# Side-chain substitutions in an antibody Fv against a DUF393 protein

The target is a DUF393 domain-containing protein from Gammaproteobacteria.

Target sequence: MDKKKLFYDGACPLCNAEVSQLKKHADDNLEFINVHDMCVAESQIKALLRELHYENANGDVLKGLDANVAAWQHTRWGILWEWLRWPVIKPVADSIYNAWADRRFKRLYPDR

Starting Fv: VH: EVQLVESGGGLVQPKGSLKLSCAASGFTLTFLYQNWVRQAPGKGLEWVARILPKDDDYVTYYADSVKDRFTISRDDSQSMLYLQMNNLKTEDTAMYYCVRNDSAYWGQGTSVTVSS VL: DIQMTQSPASLSASVGETVTITCRASGNAGIFVAWFQQKQGKSPQLLVYNANNLKDGVPSRFSGSGSGTQYSLKINSLQPEDFGSYYCQHIGDTTDTFGGGTKLEIK

Predicted complex (target, then binder):
């Protein structure tokens, strides 16, 4: 049976700190894939480095903060993250996350 | 464990048709592009075709040597990759490999011989 | 499309020697170059990805280097199992291209 997959930026210190905590506390159904270890074309690497990607067992892909929240559902603290998906909060939380992710990407990969 | 198994090769006459299949197991294909690569007997590797994932509208690319004769397709629900080969020529004789680039997994290959 | 010119086409070397295989790209290939080993009658096996990253399980005597248009695969202290064919690959956004290959033979 295929595991759910979290694609993360292994060169990002904050991303690695979070993934380290997920690795310690997540169940056995979540596989962690460092984007920098993938042998794929530049456009696909660039897309995967811009934001977090989570693939469920059905092959559906969640991105950005949705992917982050989905990854934490594999831990006992998943409910603490669900409020970010409430209808009034979701647009604001997504905007804040996306702004941070864009600035992070430009800072880490200025020529891309 | 990741496995790629090609099938559908064989002997075919010039101008004939053949459809190759590649069955994938141990991973999800919906997120990744996939390729066919071939190798003529005693020759080097030649990229043949690529199909992009659903998120990129299943766009396809072909080597000039096979354009308009070969069609790559995929069925993500069954984890299958296909190569429909039409109007075959003797220079299409080769071992055909199914390739997933993200971990550089190659199948064992399926042999196609185009001969009168 | 970026073309990969691989040299030499064949190479004879003794066990214990160090050899270098090169690929020249017709344009800037960046880090998107991989190296493969193919033994007679077998499928190619990945050695190096992203120009200089060694795949897990590949002996440390293999190393990749290069950027821009010049790329190399170095094999230190050749072993009997290292003889076979080697290919470089550029992984493009729409197409892939392979070098012409290098046949590495004993002695």
């Amino acid at each position: 049976m295929d595991k759910k997959k979290l694609f993360y930026d292994g060169a990002c210190p904050l991303c690695n700190a979070e993934v380290s905590q997920l690795k310690k506390h997540a169940d056995d159904n979540l596989e962690f894939i460092n984007v920098h270890d993938m042998c794929v074309a530049e456009s696909q690497i660039k897309a995967l480095l811009r934001e977090l990607h989570y693939e469920n067992a059905n092959g559906d892909v969640l991105k950005g903060l949705d992917a982050n929240v989905a990854a934490w559902q594999h831990t006992r603290w998943g409910i603490l993250w669900e409020w970010l998906r409430w209808p009034v909060i979701k647009p604001v939380a997504d905007s804040i996350y996306n702004a941070w992710a864009d600035r992070r990407f430009k800072r880490l990969y200025p020529d891309r | 464990e990741v496995q790629l198994v090609e099938s559908g090769g064989g002997l075919v006459q010039p101008k004939g048709s053949l459809k190759l299949s590649c069955a994938a197991s141990g991973f999800t294909l919906t997120f990744l592009y996939q390729n066919w690569v071939r190798q003529a007997p005693g020759k080097g590797l030649e990229w043949v075709a690529r199909i992009l994932p659903k998120d990129d509208d299943y766009v396809t690319y072909y080597a000039d040597s096979v354009k308009d004769r070969f069609t790559i397709s995929r069925d993500d629900s069954q984890s299958m990759l296909y190569l429909q080969m039409n109007n075959l020529k003797t220079e299409d004789t080769a071992m055909y490999y199914c390739v997933r680039n993200d971990s550089a997994y190659w199948g064992q290959g399926t042999s196609v011989t185009v001969s009168s | 499309d970026i073309q990969m010119t691989q040299s030499p086409a064949s190479l004879s070397a003794s066990v214990g020697e160090t050899v270098t295989i090169t690929c020249r790209a017709s344009g800037n290939a960046g880090i998107f170059v991989a190296w493969f080993q193919q033994k007679q009658g077998k499928s190619p096996q990945l050695l190096v990805y992203n120009a200089n990253n060694l795949k897990d399980g590949v002996p440390s005597r293999f190393s990749g280097s290069g950027s821009g248009t010049q790329y190399s695969l170095k094999i230190n202290s050749l072993q009997p199992e290292d003889f076979g064919s080697y290919y470089c690959q550029h992984i493009g956004d729409t197409t892939d291209t392979f070098g012409g290959g290098t046949k590495l033979e004993i002695k």

All structures and changes in binding described here are computed predictions, not measurements.

## 1. HC leucine 32 to tyrosine

The first substitution replaces HC Leu32, which grazes target Met38 and Gln44, with tyrosine (HC and LC denote the binder's heavy and light chains, each numbered sequentially). Modelled in complex with the target, the variant seems a weaker binder than the starting Fv, which remains the incumbent. No reliable pose emerges, but the larger ring may not fit.

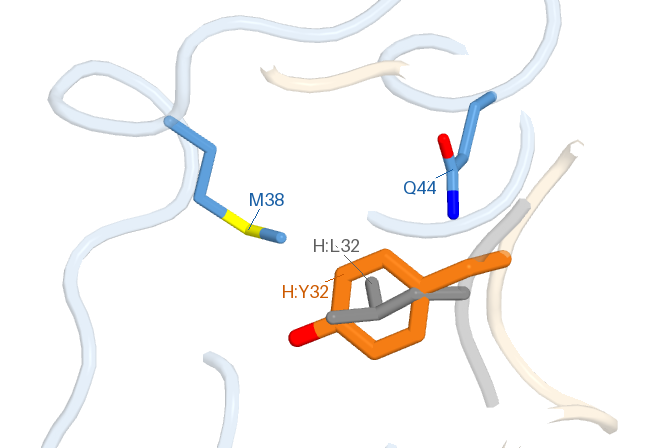
HC leucine 32 to tyrosine, with the old side chain in gray, the new one in orange, and target Met38 and Gln44 in blue. These views use one predicted model apiece and draw its polar contacts as dashes; some don't hold up in repeat predictions, and the text doesn't count them.

## 2. HC phenylalanine 31 to asparagine

HC Phe31, in CDR-H1, lies against target Phe7, Leu48, Glu55 and Val61, and its backbone hydrogen-bonds to target Gln44. Against the incumbent, the asparagine variant loses on predicted affinity. Its placement is uncertain, although a small polar amide would plausibly suit this largely hydrophobic patch poorly.

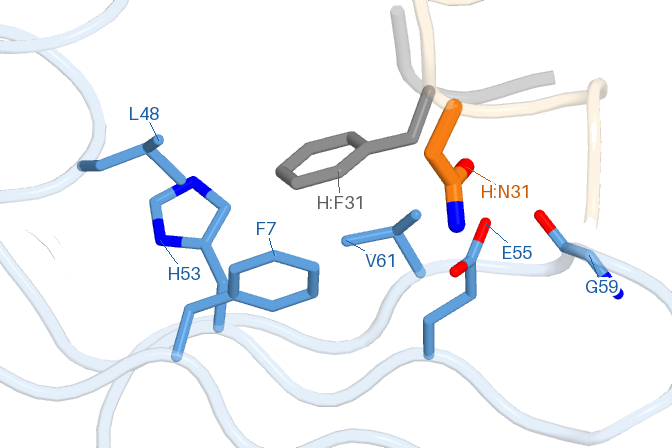
HC phenylalanine 31 to asparagine, superimposed on the earlier pose, with target Phe7, Leu48 and Val61.

## 3. HC phenylalanine 31 to leucine

The same ring, resting on the patch around target Phe7 and Val61, now gives way to leucine. According to the model, this probably raises affinity, and the design becomes the incumbent. HC Leu31 keeps target Phe7, Val61 and the backbone bond to Gln44, exchanging Leu48 and Glu55 for His53, while HC Leu32 settles against target Met38. The site appears to favor hydrophobic character without requiring an aromatic ring.

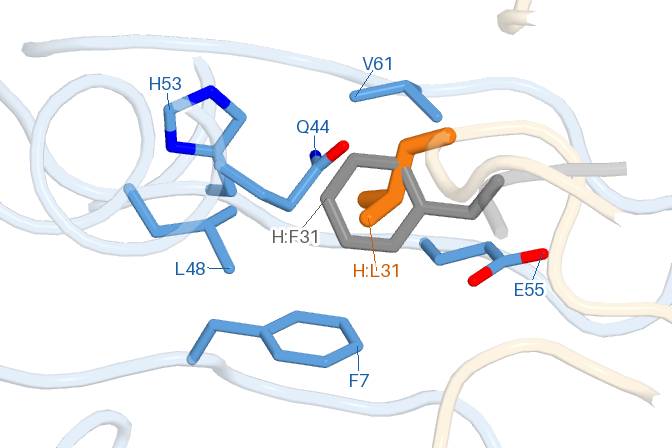
HC phenylalanine 31 to leucine, with target Phe7, His53 and Val61.

## 4. LC phenylalanine 32 to valine and tyrosine 49 to glutamate

LC Phe32, in CDR-L1, contacts target Ala41 and Glu42, while LC Tyr49, in the framework, covers target Asp37 and Cys39. With both substitutions, the binder is predicted to hold the target far less firmly, and the incumbent stays. The complex cannot be modelled confidently. Lost aromatic surface and repulsion from target Asp37 are both plausible causes, but the two substitutions cannot be separated.

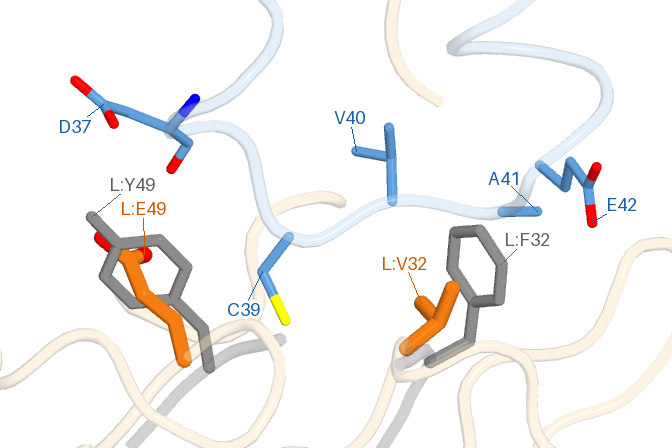
LC phenylalanine 32 to valine and tyrosine 49 to glutamate, with target Asp37, Cys39, Ala41 and Glu42.

## 5. HC leucine 29 to lysine

HC Leu29, in CDR-H1, leans on target Lys5. Assessed for binding, the lysine variant is expected to bind about as strongly as the incumbent, and it is not retained. HC Lys29 only brushes target Glu55. HC Thr30 gains a hydrogen bond to that glutamate, but HC Phe27 and Tyr33 lose theirs to target Asp2 and Ala41, and HC Leu32 loses its packing against target Gln44. These changes may roughly cancel.

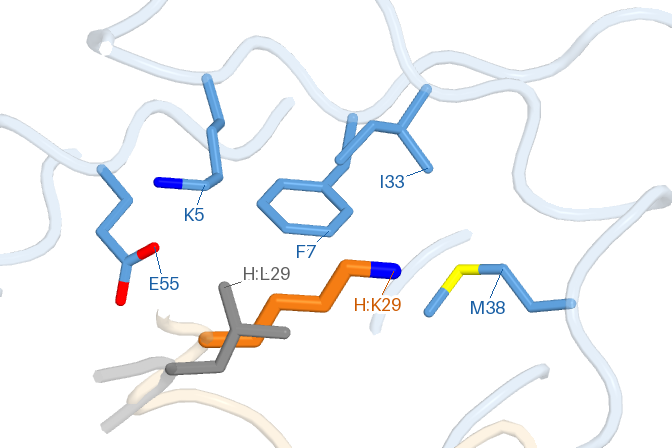
HC leucine 29 to lysine, with target Lys5, Phe7 and Glu55.

## 6. LC asparagine 50 to tryptophan

LC Asn50, in CDR-L2, hydrogen-bonds to the backbone of target His36 and Met38. The modelled tryptophan variant appears a much weaker binder than the incumbent and has no dependable pose. A bulky indole probably cannot reproduce the amide's close approach to the target backbone.

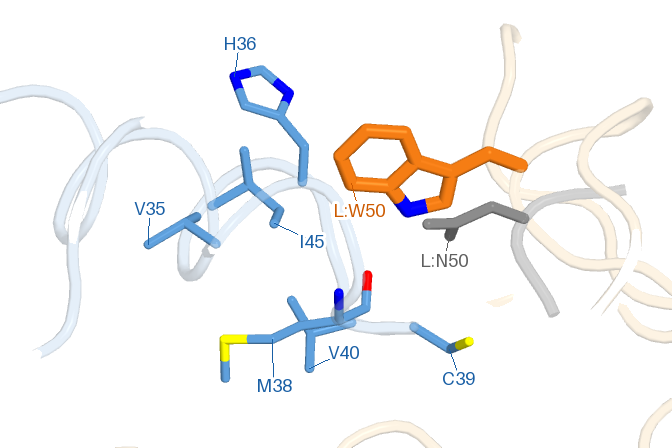
LC asparagine 50 to tryptophan, with target His36, Met38 and Cys39.

## 7. HC leucine 29 to lysine and LC phenylalanine 32 to tyrosine

This design replaces both HC Leu29, against target Lys5, and LC Phe32, against target Ala41 and Glu42. It wins over the incumbent on predicted affinity, and both substitutions are carried forward. HC Lys29 lies along target Asn58 and Gly59, and its backbone bonds to target Glu55, as HC Thr28 now does too. The backbone bonds from HC Phe27 and Leu31 are lost, along with the contact between HC Leu32 and target Gln44.

Since lysine alone only ties, the tyrosine probably contributes, independently or together with it. Its contacts match those of the phenylalanine and do not explain the gain.

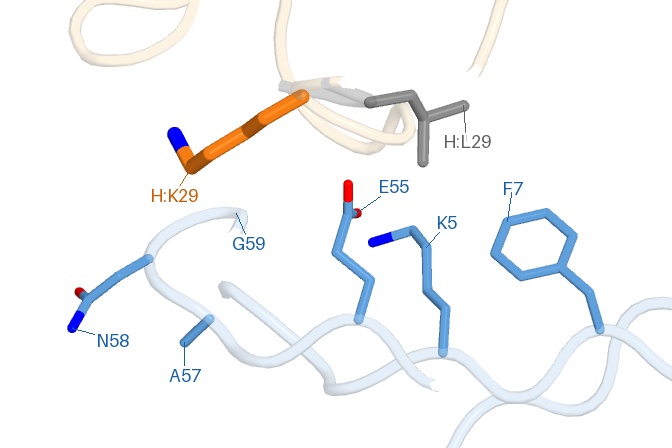
HC leucine 29 to lysine, with target Glu55, Asn58 and Gly59.

## 8. LC isoleucine 91 to aspartate

LC Ile91, in CDR-L3, sits against target Cys39, Val40 and Ala41. By the model's estimate, aspartate probably lowers affinity sharply, leaving the incumbent in place. No trustworthy structure results, but burying a carboxylate against this nonpolar stretch is likely costly.

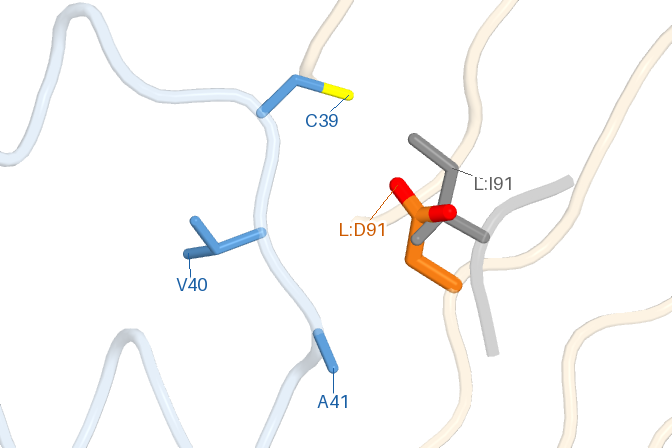
LC isoleucine 91 to aspartate, with target Cys39, Val40 and Ala41.

## 9. HC aspartate 102 to leucine

HC Asp102, in CDR-H3, makes only marginal contact with target Cys39 and Val40. With leucine there, the binder is predicted to grip less firmly than the incumbent. HC Leu102 meets target Val40 and Ala41, and HC Leu31 regains its backbone bond to target Gln44, but HC Leu31 and Leu32 lose target His53 and Met38, respectively. The added bulk may shift the binder at the expense of CDR-H1.

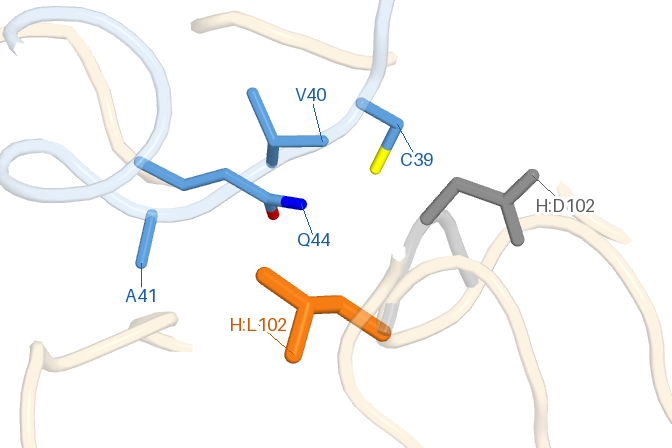
HC aspartate 102 to leucine, with the earlier binder superimposed on the new pose, beside target Cys39, Val40 and Ala41.

## 10. HC aspartate 102 to glutamine

Glutamine next replaces the same aspartate at the edge of target Cys39 and Val40. In the computed assessment, this variant binds less strongly than the incumbent. HC Gln102 reaches target Met38, and the backbone bond from HC Leu31 to target Gln44 returns. These gains do not explain the decline, though the position may disfavor larger side chains of either polarity.

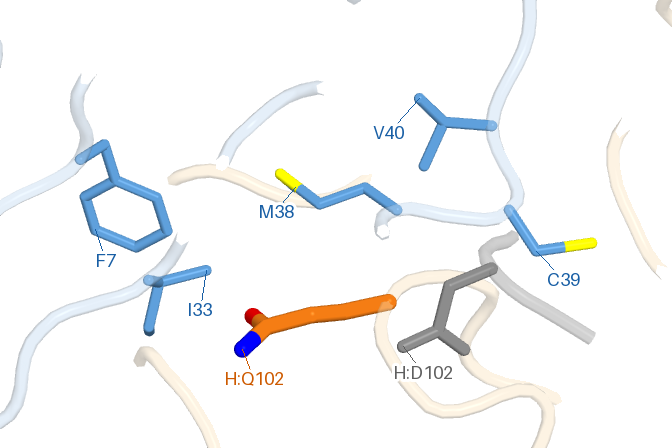
HC aspartate 102 to glutamine, with target Met38, Cys39 and Val40.

## 11. HC asparagine 101 to aspartate and LC tyrosine 32 to phenylalanine

HC Asn101, in CDR-H3, rests on target Val40, and LC Tyr32 on target Ala41 and Glu42. Modelled with the target, the double variant seems far weaker than the incumbent, and its pose is unresolved. A new charge beside target Val40, removal of the tyrosine hydroxyl, or both could be responsible.

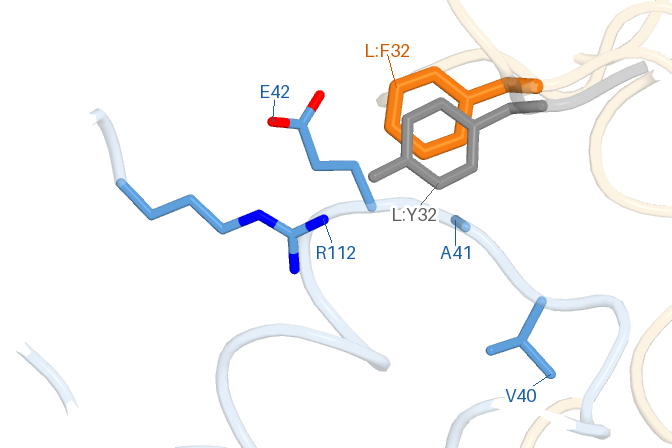
LC tyrosine 32 to phenylalanine, superimposed on the earlier pose, with target Val40, Ala41 and Glu42.

## 12. LC isoleucine 91 to glutamate

Glutamate takes the place of the isoleucine covering target Cys39, Val40 and Ala41. Against the incumbent, the variant loses heavily on predicted affinity. LC Glu91 merely skims target Ala41 and Ser43, LC Tyr32 loses target Ala41, and LC Asp93 loses a hydrogen bond to target Ser43, although HC Lys29 gains one to the backbone of target Ala57. Together with design 8, this suggests that the site needs nonpolar packing, which neither acid supplies.

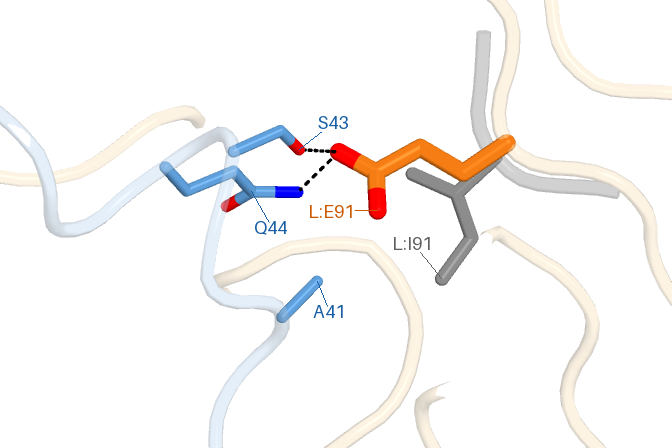
LC isoleucine 91 to glutamate, with the earlier binder superimposed on the new pose, beside target Ala41, Ser43 and Gln44.

## 13. HC lysine 29 to arginine and asparagine 101 to arginine

HC Lys29 engages target Glu55, Asn58 and Gly59, while HC Asn101 contacts target Val40. The model indicates that the two arginines probably reduce affinity, so neither is kept. HC Arg29 moves to target Ile33 and forms a salt bridge with target Glu31, while HC Arg101 scarcely reaches target Cys39 and Val40. HC Leu32 loses target Met38, and LC Ile91 loses target Cys39. The lost packing may outweigh the salt bridge, though neither substitution can be blamed individually.

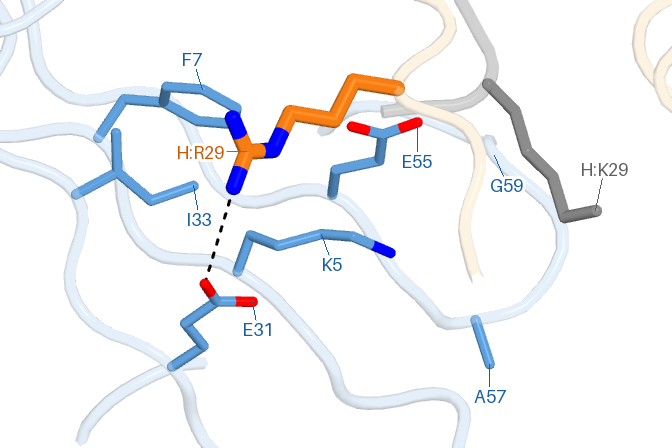
HC lysine 29 to arginine, with target Glu31, Ile33 and Glu55.

## 14. HC aspartate 102 to tryptophan and LC tyrosine 32 to isoleucine

HC Asp102 lightly contacts target Cys39 and Val40, and LC Tyr32 lies over target Ala41 and Glu42. With both replaced, the binder is expected to hold the target much less firmly than the incumbent does. Without a credible pose, crowding by the tryptophan and loss of the tyrosine's flat ring both remain conjectures.

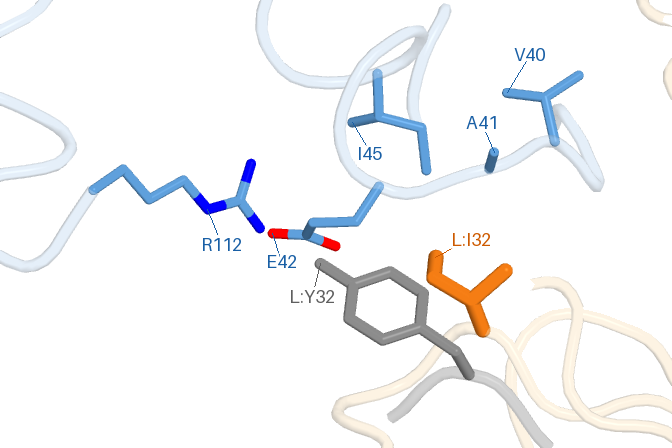
LC tyrosine 32 to isoleucine, with target Val40, Ala41 and Glu42.

## 15. HC aspartate 102 to glycine

This substitution removes the side chain of HC Asp102, which borders target Cys39 and Val40. The variant is computed to bind more strongly than the incumbent and replaces it. Glycine itself makes little contact, but HC Ser103 gains a backbone-to-backbone hydrogen bond with target Cys39. LC Leu46 also closes on that cysteine and HC Tyr33 on target Val40, while LC Tyr32 loses target Ala41. Extra room or flexibility probably lets the target loop approach, consistent with the poorer predictions for larger residues here.

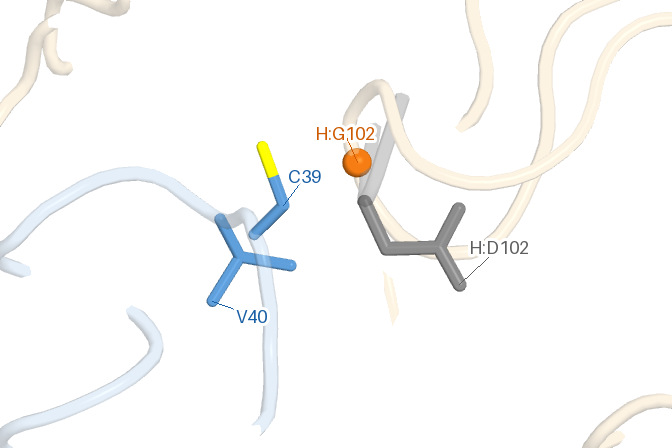
HC aspartate 102 to glycine, with target Cys39 and Val40.

## The resulting Fv and the target's preferences

Design 15 is the best overall, combining HC Lys29, Leu31 and Gly102 with LC Tyr32. It is predicted to bind far better than the starting Fv, and its interface is modelled with moderate confidence.

Final Fv: VH: EVQLVESGGGLVQPKGSLKLSCAASGFTKTLLYQNWVRQAPGKGLEWVARILPKDDDYVTYYADSVKDRFTISRDDSQSMLYLQMNNLKTEDTAMYYCVRNGSAYWGQGTSVTVSS VL: DIQMTQSPASLSASVGETVTITCRASGNAGIYVAWFQQKQGKSPQLLVYNANNLKDGVPSRFSGSGSGTQYSLKINSLQPEDFGSYYCQHIGDTTDTFGGGTKLEIK

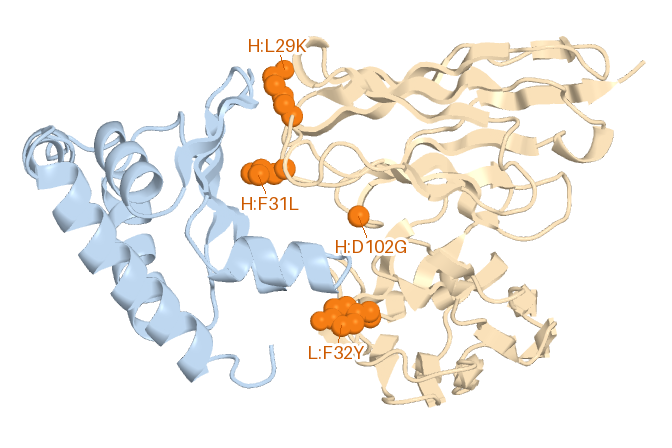
The final complex, with the target in pale blue, the binder in pale orange and the side chains that differ from the start as orange spheres.

The predictions favor a close, largely nonpolar fit around target Cys39, Val40 and Ala41. Hydrophobic LC Ile91 and Leu46 and aromatic HC Tyr33 and LC Tyr49 provide it, apparently helped by glycine at HC 102, while LC Tyr32 flanks target Glu42. CDR-H1 forms a second anchor, with leucine preferred at HC 31 against target Phe7, His53 and Val61, and HC residues 28 to 30 hydrogen-bonding to target Glu55.

The same predictions argue against acids at LC 91, asparagine at HC 31, and added bulk at HC 32, HC 102 or LC 50. More tentatively, because the evidence comes from paired substitutions, they favor keeping LC 32 and LC 49 aromatic and HC 101 uncharged.